User: How can a small helical binder grip a surface of β-strands and loops where charged side chains lie right beside aromatic and aliphatic ones? The target is single-stranded DNA-binding protein from Thermodesulfobacteriota.

Target sequence: MSVNKVILVGRLGADPEIRYTLEGKPVATMRIATNEVINRGGTKETLTEWHRVVAFGRLAEICGEYLKVGTQVYLEGRLRTRKFEDKEGRERYITEVVAINLKILDRRENSNKASEFENREGKSKPAKEEPIDLSEDFSNFEEDDLPF

Starting minibinder: GYISNREFDRLYAKALRLVREEGKYKEAIPLLEEILERIDERDPFQYPTNMIWAQELLKIARERQ

Structure prediction before any mutation:
């Protein structure tokens, strides 16, 4: 058979963008950076890769509610490549990571007051609760239902 | 000028309501055409993701008008 699995630990480069399908299902789109330090000829270089990550349904709602620029996450997903037509009518391809499981790695109390200036919507955050395990609510948004 | 992300959200949400809830396809089309004309292809949030969203909704509105 085959395996299509992606595992990332990285940080959001901007707040998630939330959109809705015609059926009213939420879709979260995110840009997540991963960094790798390598040694090339005695010089250390940082390689940054930007990943396009999409989430659907309840996972998308959780992403929009709890994630913001700089949030560190662990996620599991799969690769999906889609065609689209650019402005000149040419076929182009985009590869995305479709998130299946996601864990928020930042501490829920957010360690200090710095989190308040980023909290414009007054997210009270579930500070009194354990970190949210998102893996089990990944249910009804199959690839066949995606708006892309 | 180029569309801001805030303007995109506003215009797209309005077009989506017109198509999904009101059946006013003719009214949605110019909003989506404005979005597509103003996409900044150098902006990684607008291109290609926001462009694809607008293109798909525009296709639907044109088919149903």
């Amino acid at each position: 058979m085959s395996v299509n699995k992606v595992i990332l630990v990285g940080r959001l480069g901007a707040d998630p963008e939330i959109r809705y399908t015609l059926e009213g299902k939420p879709v979260a789109t995110m840009r997540i950076a991963t960094n790798e330090v390598i040694n090339r000829g005695g010089t250390k270089e940082t390689l940054t890769e930007w990943h396009r990550v999409v989430a659907f349904g309840r996972l998308a709602e959780i992403c929009g509610e709890y994630l913001k620029v700089g949030t560190q996450v662990y996620l599991e997903g799969r690769l999906r490549t889609r065609k689209f037509e650019d402005k000149e009518g040419r076929e182009r391809y985009i590869t995305e990571v479709v998130a299946i499981n996601l864990k928020i790695l930042d501490r829920r109390e957010n360690s200090n007051k710095a989190s308040e200036f980023e909290n414009r919507e007054g997210k009270s955050k579930p500070a009194k609760e354990e970190p949210i395990d998102l893996s089990e609510d990944f249910s009804n948004f199959e690839e066949d239902d995606l708006p892309f | 000028g180029y569309i801001s992300n805030r303007e995109f959200d506003r215009l797209y949400a309005k077009a989506l309501r017109l198509v999904r809830e009101e059946g006013k396809y003719k009214e949605a089309i110019p909003l989506l055409e404005e979005i597509l004309e103003r996409i900044d292809e150098r902006d990684p949030f607008q291109y290609p993701t926001n462009m694809i969203w607008a293109q798909e909704l525009l296709k639907i509105a044109r088919e149903r008008q």

Expert: It has to cover nonpolar surface while leaving charged groups either a partner or access to water. All the structures and outcomes discussed here are computed predictions, not measurements. Each variant is built from and compared with the template, meaning the best design so far, and mutations always refer to the binder.

User: What does p.Glu41Thr do?

Expert: Glu41, in a binder loop, rests against target Lys87. The mutation is predicted to be harmless but brings no gain, so the template stays. Threonine touches the same lysine, suggesting that this contact needs no negative charge.

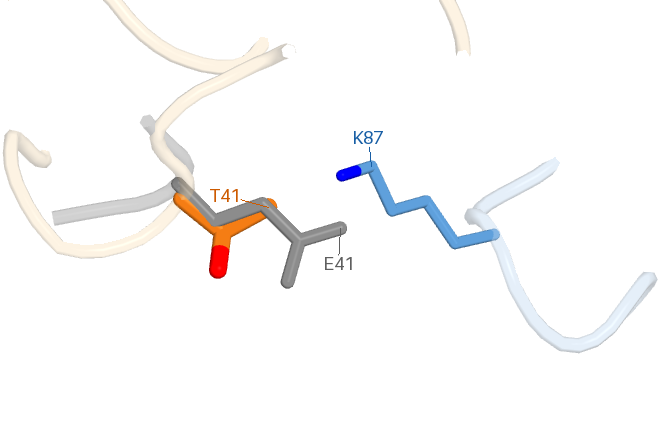
The p.Glu41Thr site, with the old side chain gray, the new one orange and target Lys87 blue. Throughout, dashed lines are the polar contacts of just the one model drawn; the text goes by what most predictions agree on, which may be fewer bonds.

User: And p.Glu56Asp, in helix 3?

Expert: Glu56 only grazes target Pro147. The variant is expected to be neither a stronger nor a weaker binder and is not kept. Asp56 forms a salt bridge with target Arg82, and binder Thr49 meets target Thr29. The new ion pair may merely repay the cost of displacing water.

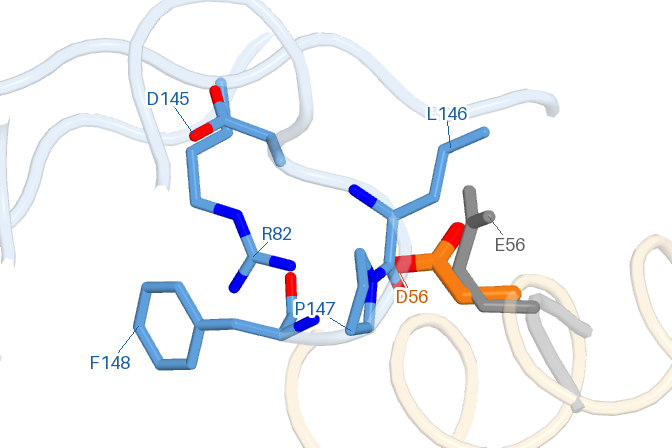
The p.Glu56Asp site with target Arg82, Pro147 and Phe148.

User: What about p.Pro48Phe with p.Trp53Phe?

Expert: Both are in helix 3. Pro48 contacts target Phe84 and Ile94, while Trp53 lies against target Arg19, Tyr20, Val27 and Phe148. The pair is computed to be neutral, leaving the template unchanged. Phe48 adds target Arg52 and Arg82, while Phe53 gives up Tyr20, and other contacts rearrange. Gains and losses may cancel.

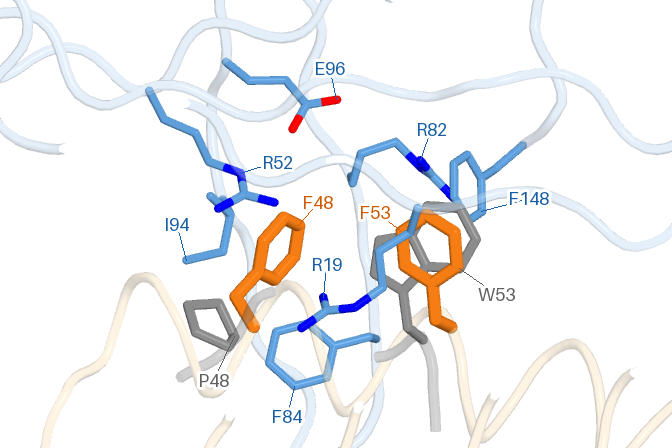
Mutations p.Pro48Phe and p.Trp53Phe with target Arg19, Arg52, Arg82, Phe84, Ile94 and Phe148.

User: How does p.Asp9Pro with p.Thr49Phe fare?

Expert: Asp9 in helix 1 makes a salt bridge with target Arg19, and Thr49 in helix 3 brushes target Thr29, Arg52 and Ile94. This combination is predicted to be very harmful and is dropped. No reliable bound arrangement emerges. Proline removes the charge and may distort the helix, while phenylalanine may crowd the strands; either could be responsible.

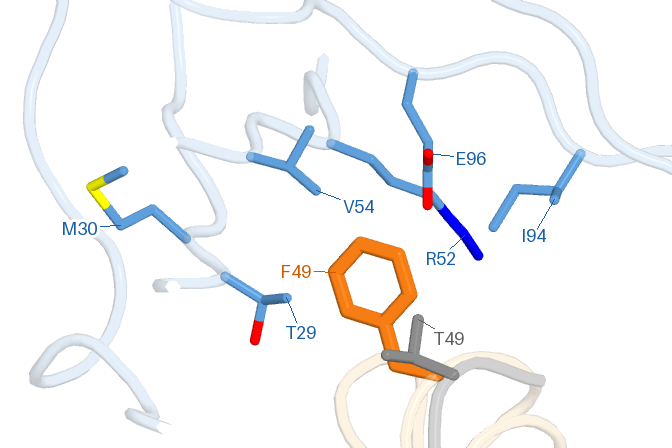
The p.Thr49Phe site with target Thr29, Arg52 and Ile94.

User: What happens with p.Arg20Lys?

Expert: Arg20 in helix 1 leans on target Leu22 and hydrogen-bonds to its backbone. The swap is predicted to be harmless, though it is not adopted. Lysine keeps the packing without the hydrogen bond, and binder Leu16 loses target Tyr20. Both lost contacts therefore seem dispensable.

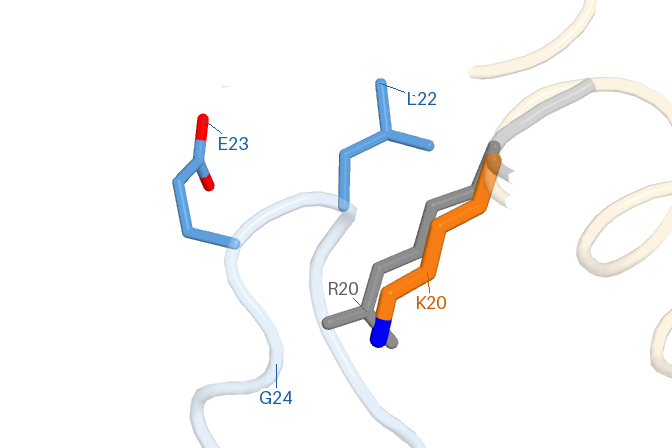
The p.Arg20Lys site with target Leu22, Glu23 and Gly24.

User: And p.Phe45Tyr together with p.Trp53Gln?

Expert: Loop residue Phe45 touches target Ala14 and Arg31, and Trp53 spans target Arg19, Tyr20, Val27 and Phe148. The variant is expected to be a weaker binder and is set aside. Tyr45 keeps the same partners, but Gln53 retains only Arg19. Since phenylalanine was tolerated at 53, losing the aromatic ring is a plausible cause, although neither mutation is isolated.

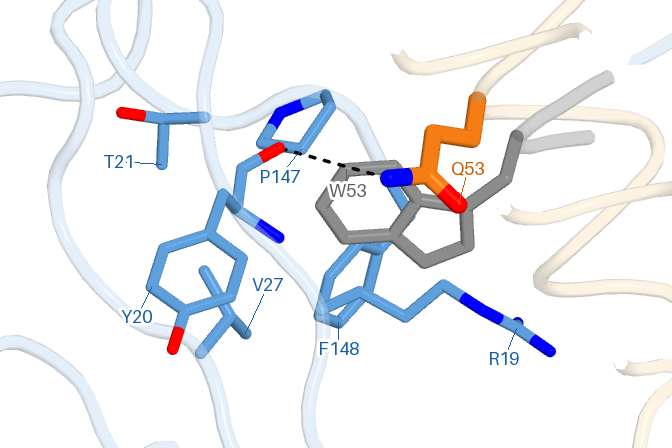
The p.Trp53Gln site with target Arg19, Tyr20, Val27 and Phe148.

User: What comes of p.Pro44Glu with p.Gln55Asn?

Expert: The backbone of loop residue Pro44 hydrogen-bonds to target Arg52, and Gln55 in helix 3 bonds to the backbone of target Glu85. Together the mutations are computed to be highly favorable, and this variant becomes the template.

Glu44 keeps the backbone bond, while Asn55 hardly reaches Glu85. Target Lys87 gains a salt bridge with binder Glu41, replacing simple packing, and a hydrogen bond with the backbone of binder Glu37. Binder Asp9 also comes near the similarly charged target Glu17. Removing proline may let the loop settle around Lys87, but the credit belongs to the pair.

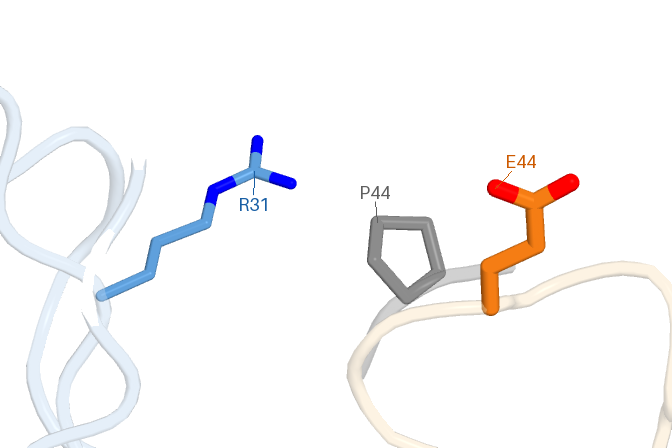
The p.Pro44Glu site with target Arg31.

User: On that template, what does p.Leu16Tyr do?

Expert: Leu16 in helix 1 nestles against target Tyr20 and Leu22. Tyrosine is predicted to be very harmful, so leucine stays. The binder can no longer be placed with confidence, perhaps because the long, rigid ring does not fit where leucine did.

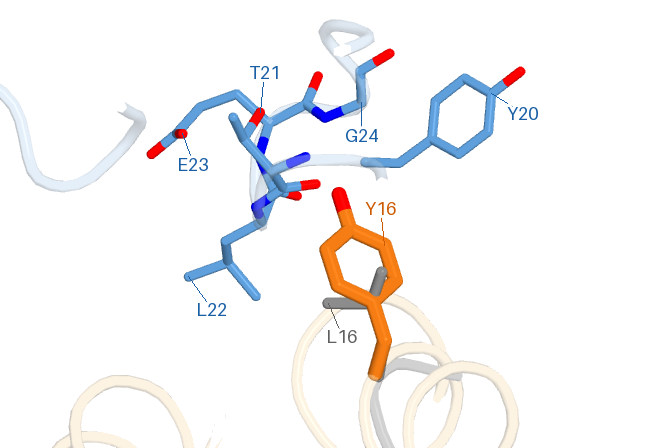
Mutation p.Leu16Tyr laid onto the template's pose, with target Tyr20, Thr21 and Leu22.

User: What about p.Leu16Phe with p.Trp53Tyr?

Expert: Leu16 touches target Tyr20 and Leu22, and in this template Trp53 covers target Arg19, Tyr20, Thr21 and Val27. The pair is computed to be unfavorable and is not retained. The binder shifts: Phe16 keeps only Leu22, Tyr53 moves to target Pro147 and Phe148, and binder Phe8 leaves target Arg19. The original residues may jointly hold the binder in register along this strand.

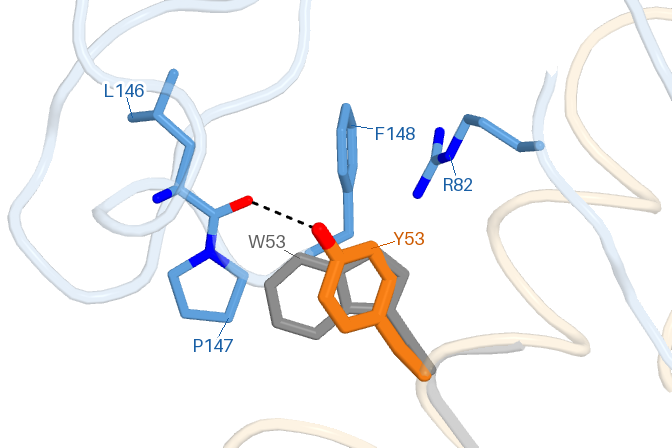
The p.Trp53Tyr site, with the old binder laid onto the new pose, beside target Arg82, Pro147 and Phe148.

User: How do p.Met51Lys and p.Ile52Asp fare together?

Expert: Both helix 3 residues cover target Phe84. Met51 also meets target Asp86 and Lys87, and Ile52 meets target Arg82, Ile94 and Phe148. A far weaker binder is expected, so the template stands. The prediction settles on no dependable complex. Burying charges against a largely nonpolar patch is probably costly, though each mutation's share is unknown.

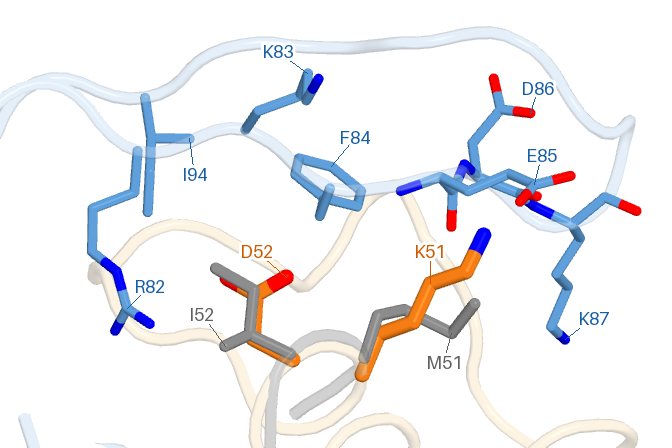
Mutations p.Met51Lys and p.Ile52Asp laid onto the template's pose, with target Arg82, Phe84, Lys87 and Ile94.

User: And p.Phe45Val with p.Pro48Tyr?

Expert: Phe45 now lies against target Arg31, His51 and Arg52, with its backbone bonded to Arg52. Pro48 sits on target Phe84 and Ile94. The combination is computed to be strongly unfavorable and is discarded. Val45 only skims the two arginines, whereas Tyr48 adds contacts, including a hydrogen bond to target Arg92. A ring at 48 was tolerated earlier, so losing the ring at 45 is the likelier, unproven, cause.

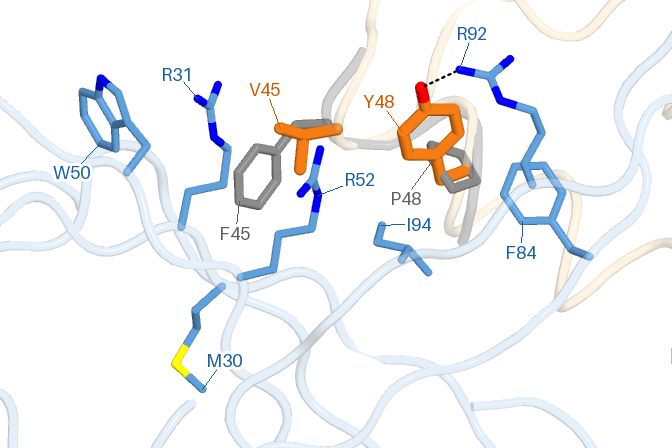
Mutations p.Phe45Val and p.Pro48Tyr with target Arg31, Arg52, Phe84, Arg92 and Ile94.

User: What does p.Asn50Glu do?

Expert: Asn50 in helix 3 hydrogen-bonds to target Arg19. Glutamate is predicted to be very harmful, and asparagine remains. Despite the apparent charge match, no convincing placement results, so contacts cannot explain the loss. The longer side chain may fit poorly, or repel binder Asp9 near the same arginine.

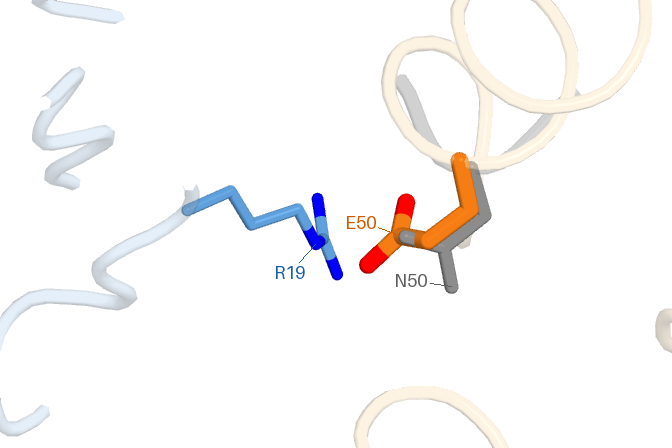
Mutation p.Asn50Glu laid onto the template's pose, with target Arg19.

User: And the charge reversal p.Lys14Glu?

Expert: Lys14 in helix 1 has no consistent target partner. The reversal is computed to be neutral and is not carried forward. Glu14 finds no partner either, as expected for a position outside the interface.

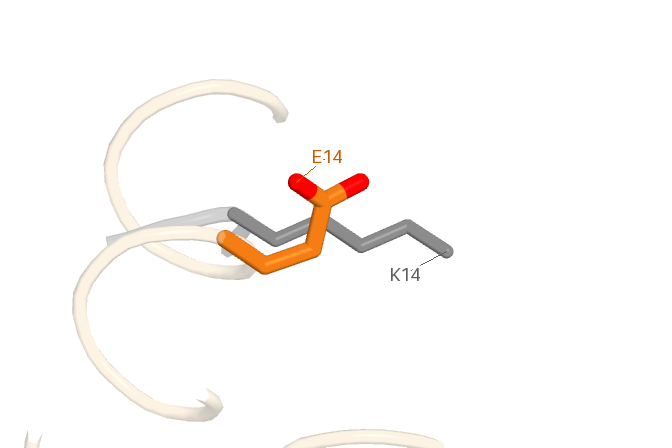
The p.Lys14Glu site, with no target residue close enough to draw.

User: What about p.Tyr12Asn with p.Leu16Ile?

Expert: In helix 1, Tyr12 lightly touches target Tyr20, while Leu16 contacts both it and target Leu22. This variant is expected to be a much weaker binder and is dropped. Asn12 makes no lasting contact, and Ile16 loses Leu22 and scarcely reaches Tyr20. Isoleucine's branch near the backbone may spoil the fit, but removing the ring at 12 could also matter.

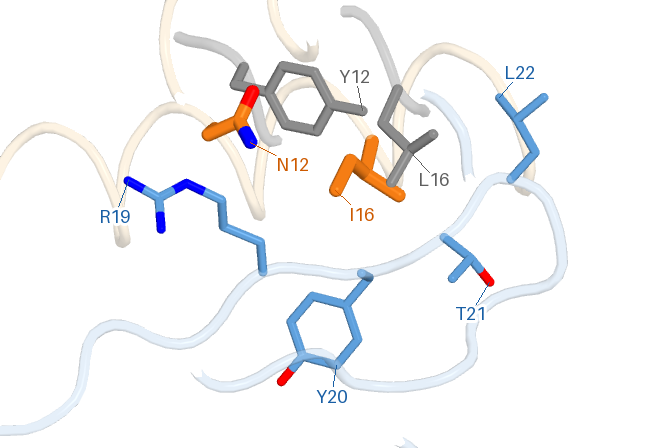
Mutations p.Tyr12Asn and p.Leu16Ile with target Arg19, Tyr20, Thr21 and Leu22.

User: How does p.Glu37Asp fare?

Expert: Glu37 in helix 2 hydrogen-bonds through its backbone to target Lys87. Shortening it is predicted to be harmless, with no gain to change the template. Asp37 makes the same bond, presumably because side-chain length matters little to a backbone contact.

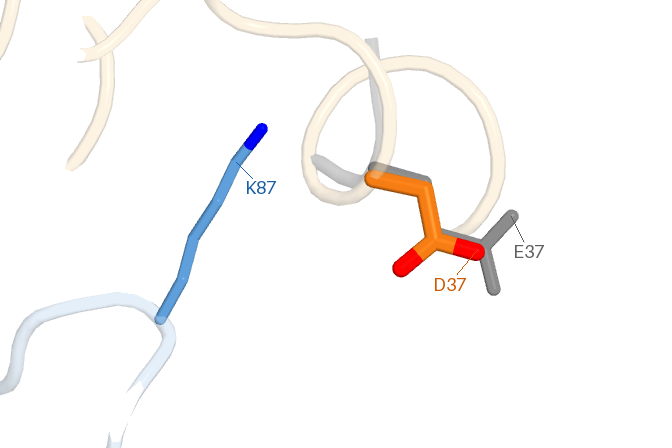
The p.Glu37Asp site with target Lys87.

User: And p.Glu37Asp combined with p.Leu16Phe?

Expert: Glu37 has that bond to target Lys87, and Leu16 rests on target Tyr20 and Leu22. The pair is computed to be highly unfavorable and is rejected. Where the binder sits becomes uncertain. Because p.Glu37Asp alone is neutral, the evidence points to Phe16, consistent with a preference for leucine's shape.

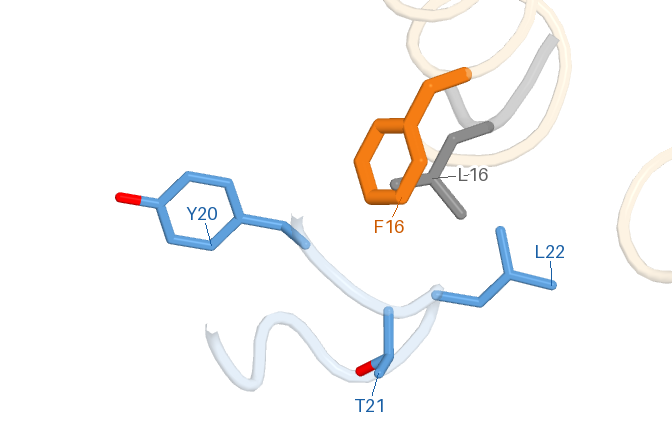
The p.Leu16Phe site with target Tyr20, Thr21 and Leu22.

User: What does p.Gln46His do?

Expert: Gln46 in helix 3 makes only glancing contact with target Glu17 and Arg19. Histidine is predicted to be helpful and enters the template. His46 lies against Glu17 and hydrogen-bonds to it. Binder Asn5 gains hydrogen bonds to both target residues, binder Asp9 is no longer close to Glu17, and binder Phe45 trades target His51 for Thr29. The benefit probably comes from giving Glu17 polar partners and easing repulsion.

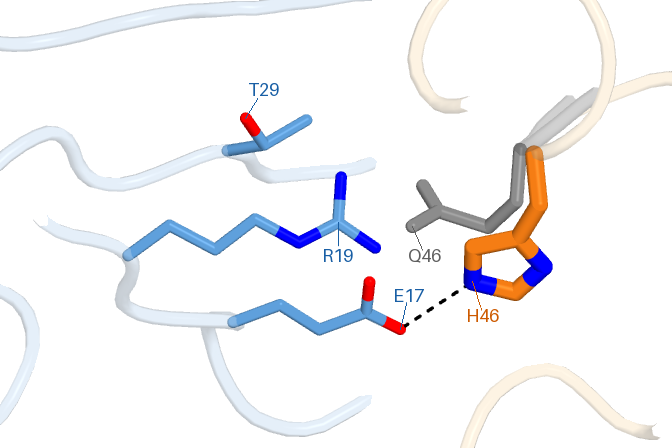
The p.Gln46His site with target Glu17, Arg19 and Thr29.

User: Which design is best overall?

Expert: The one carrying p.Pro44Glu, p.Gln46His and p.Gln55Asn, which is expected to be a far stronger binder than the starting design.

Its sequence: GYISNREFDRLYAKALRLVREEGKYKEAIPLLEEILERIDERDEFHYPTNMIWANELLKIARERQ

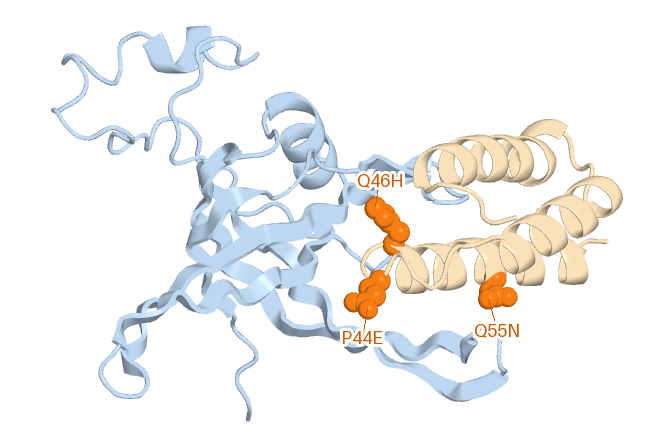
The whole final complex, with the target pale blue, the binder pale orange and the side chains that differ from the start as orange spheres.

User: So what does this target want from a binder?

Expert: The predictions favor well-fitted nonpolar contacts bordered by polar ones. Binder Tyr47, Pro48, Met51 and Ile52 cover target Phe84. An aromatic residue at binder position 53 lies across target Arg19 and Val27, another at 45 meets target Arg31 and Arg52, and leucine at 16 fits against target Leu22.

Around target Glu17 and Arg19, they favor histidine at 46, asparagine at 50 and the contacts of binder Asn5 and Asp9. Binder Glu44 and Asn55 are favored as a pair, with target Lys87 held by binder Glu41 and the nearby backbone. Positions 14, 20, 37, 41 and 56 each tolerate the single swap tried.

The predictions argue against a ring at 16 or glutamate at 50. With less certainty, because the mutations came in pairs, they also disfavor isoleucine at 16 with asparagine at 12, charges at 51 and 52, losing the ring at 45 or 53, and proline at 9 with bulk at 49.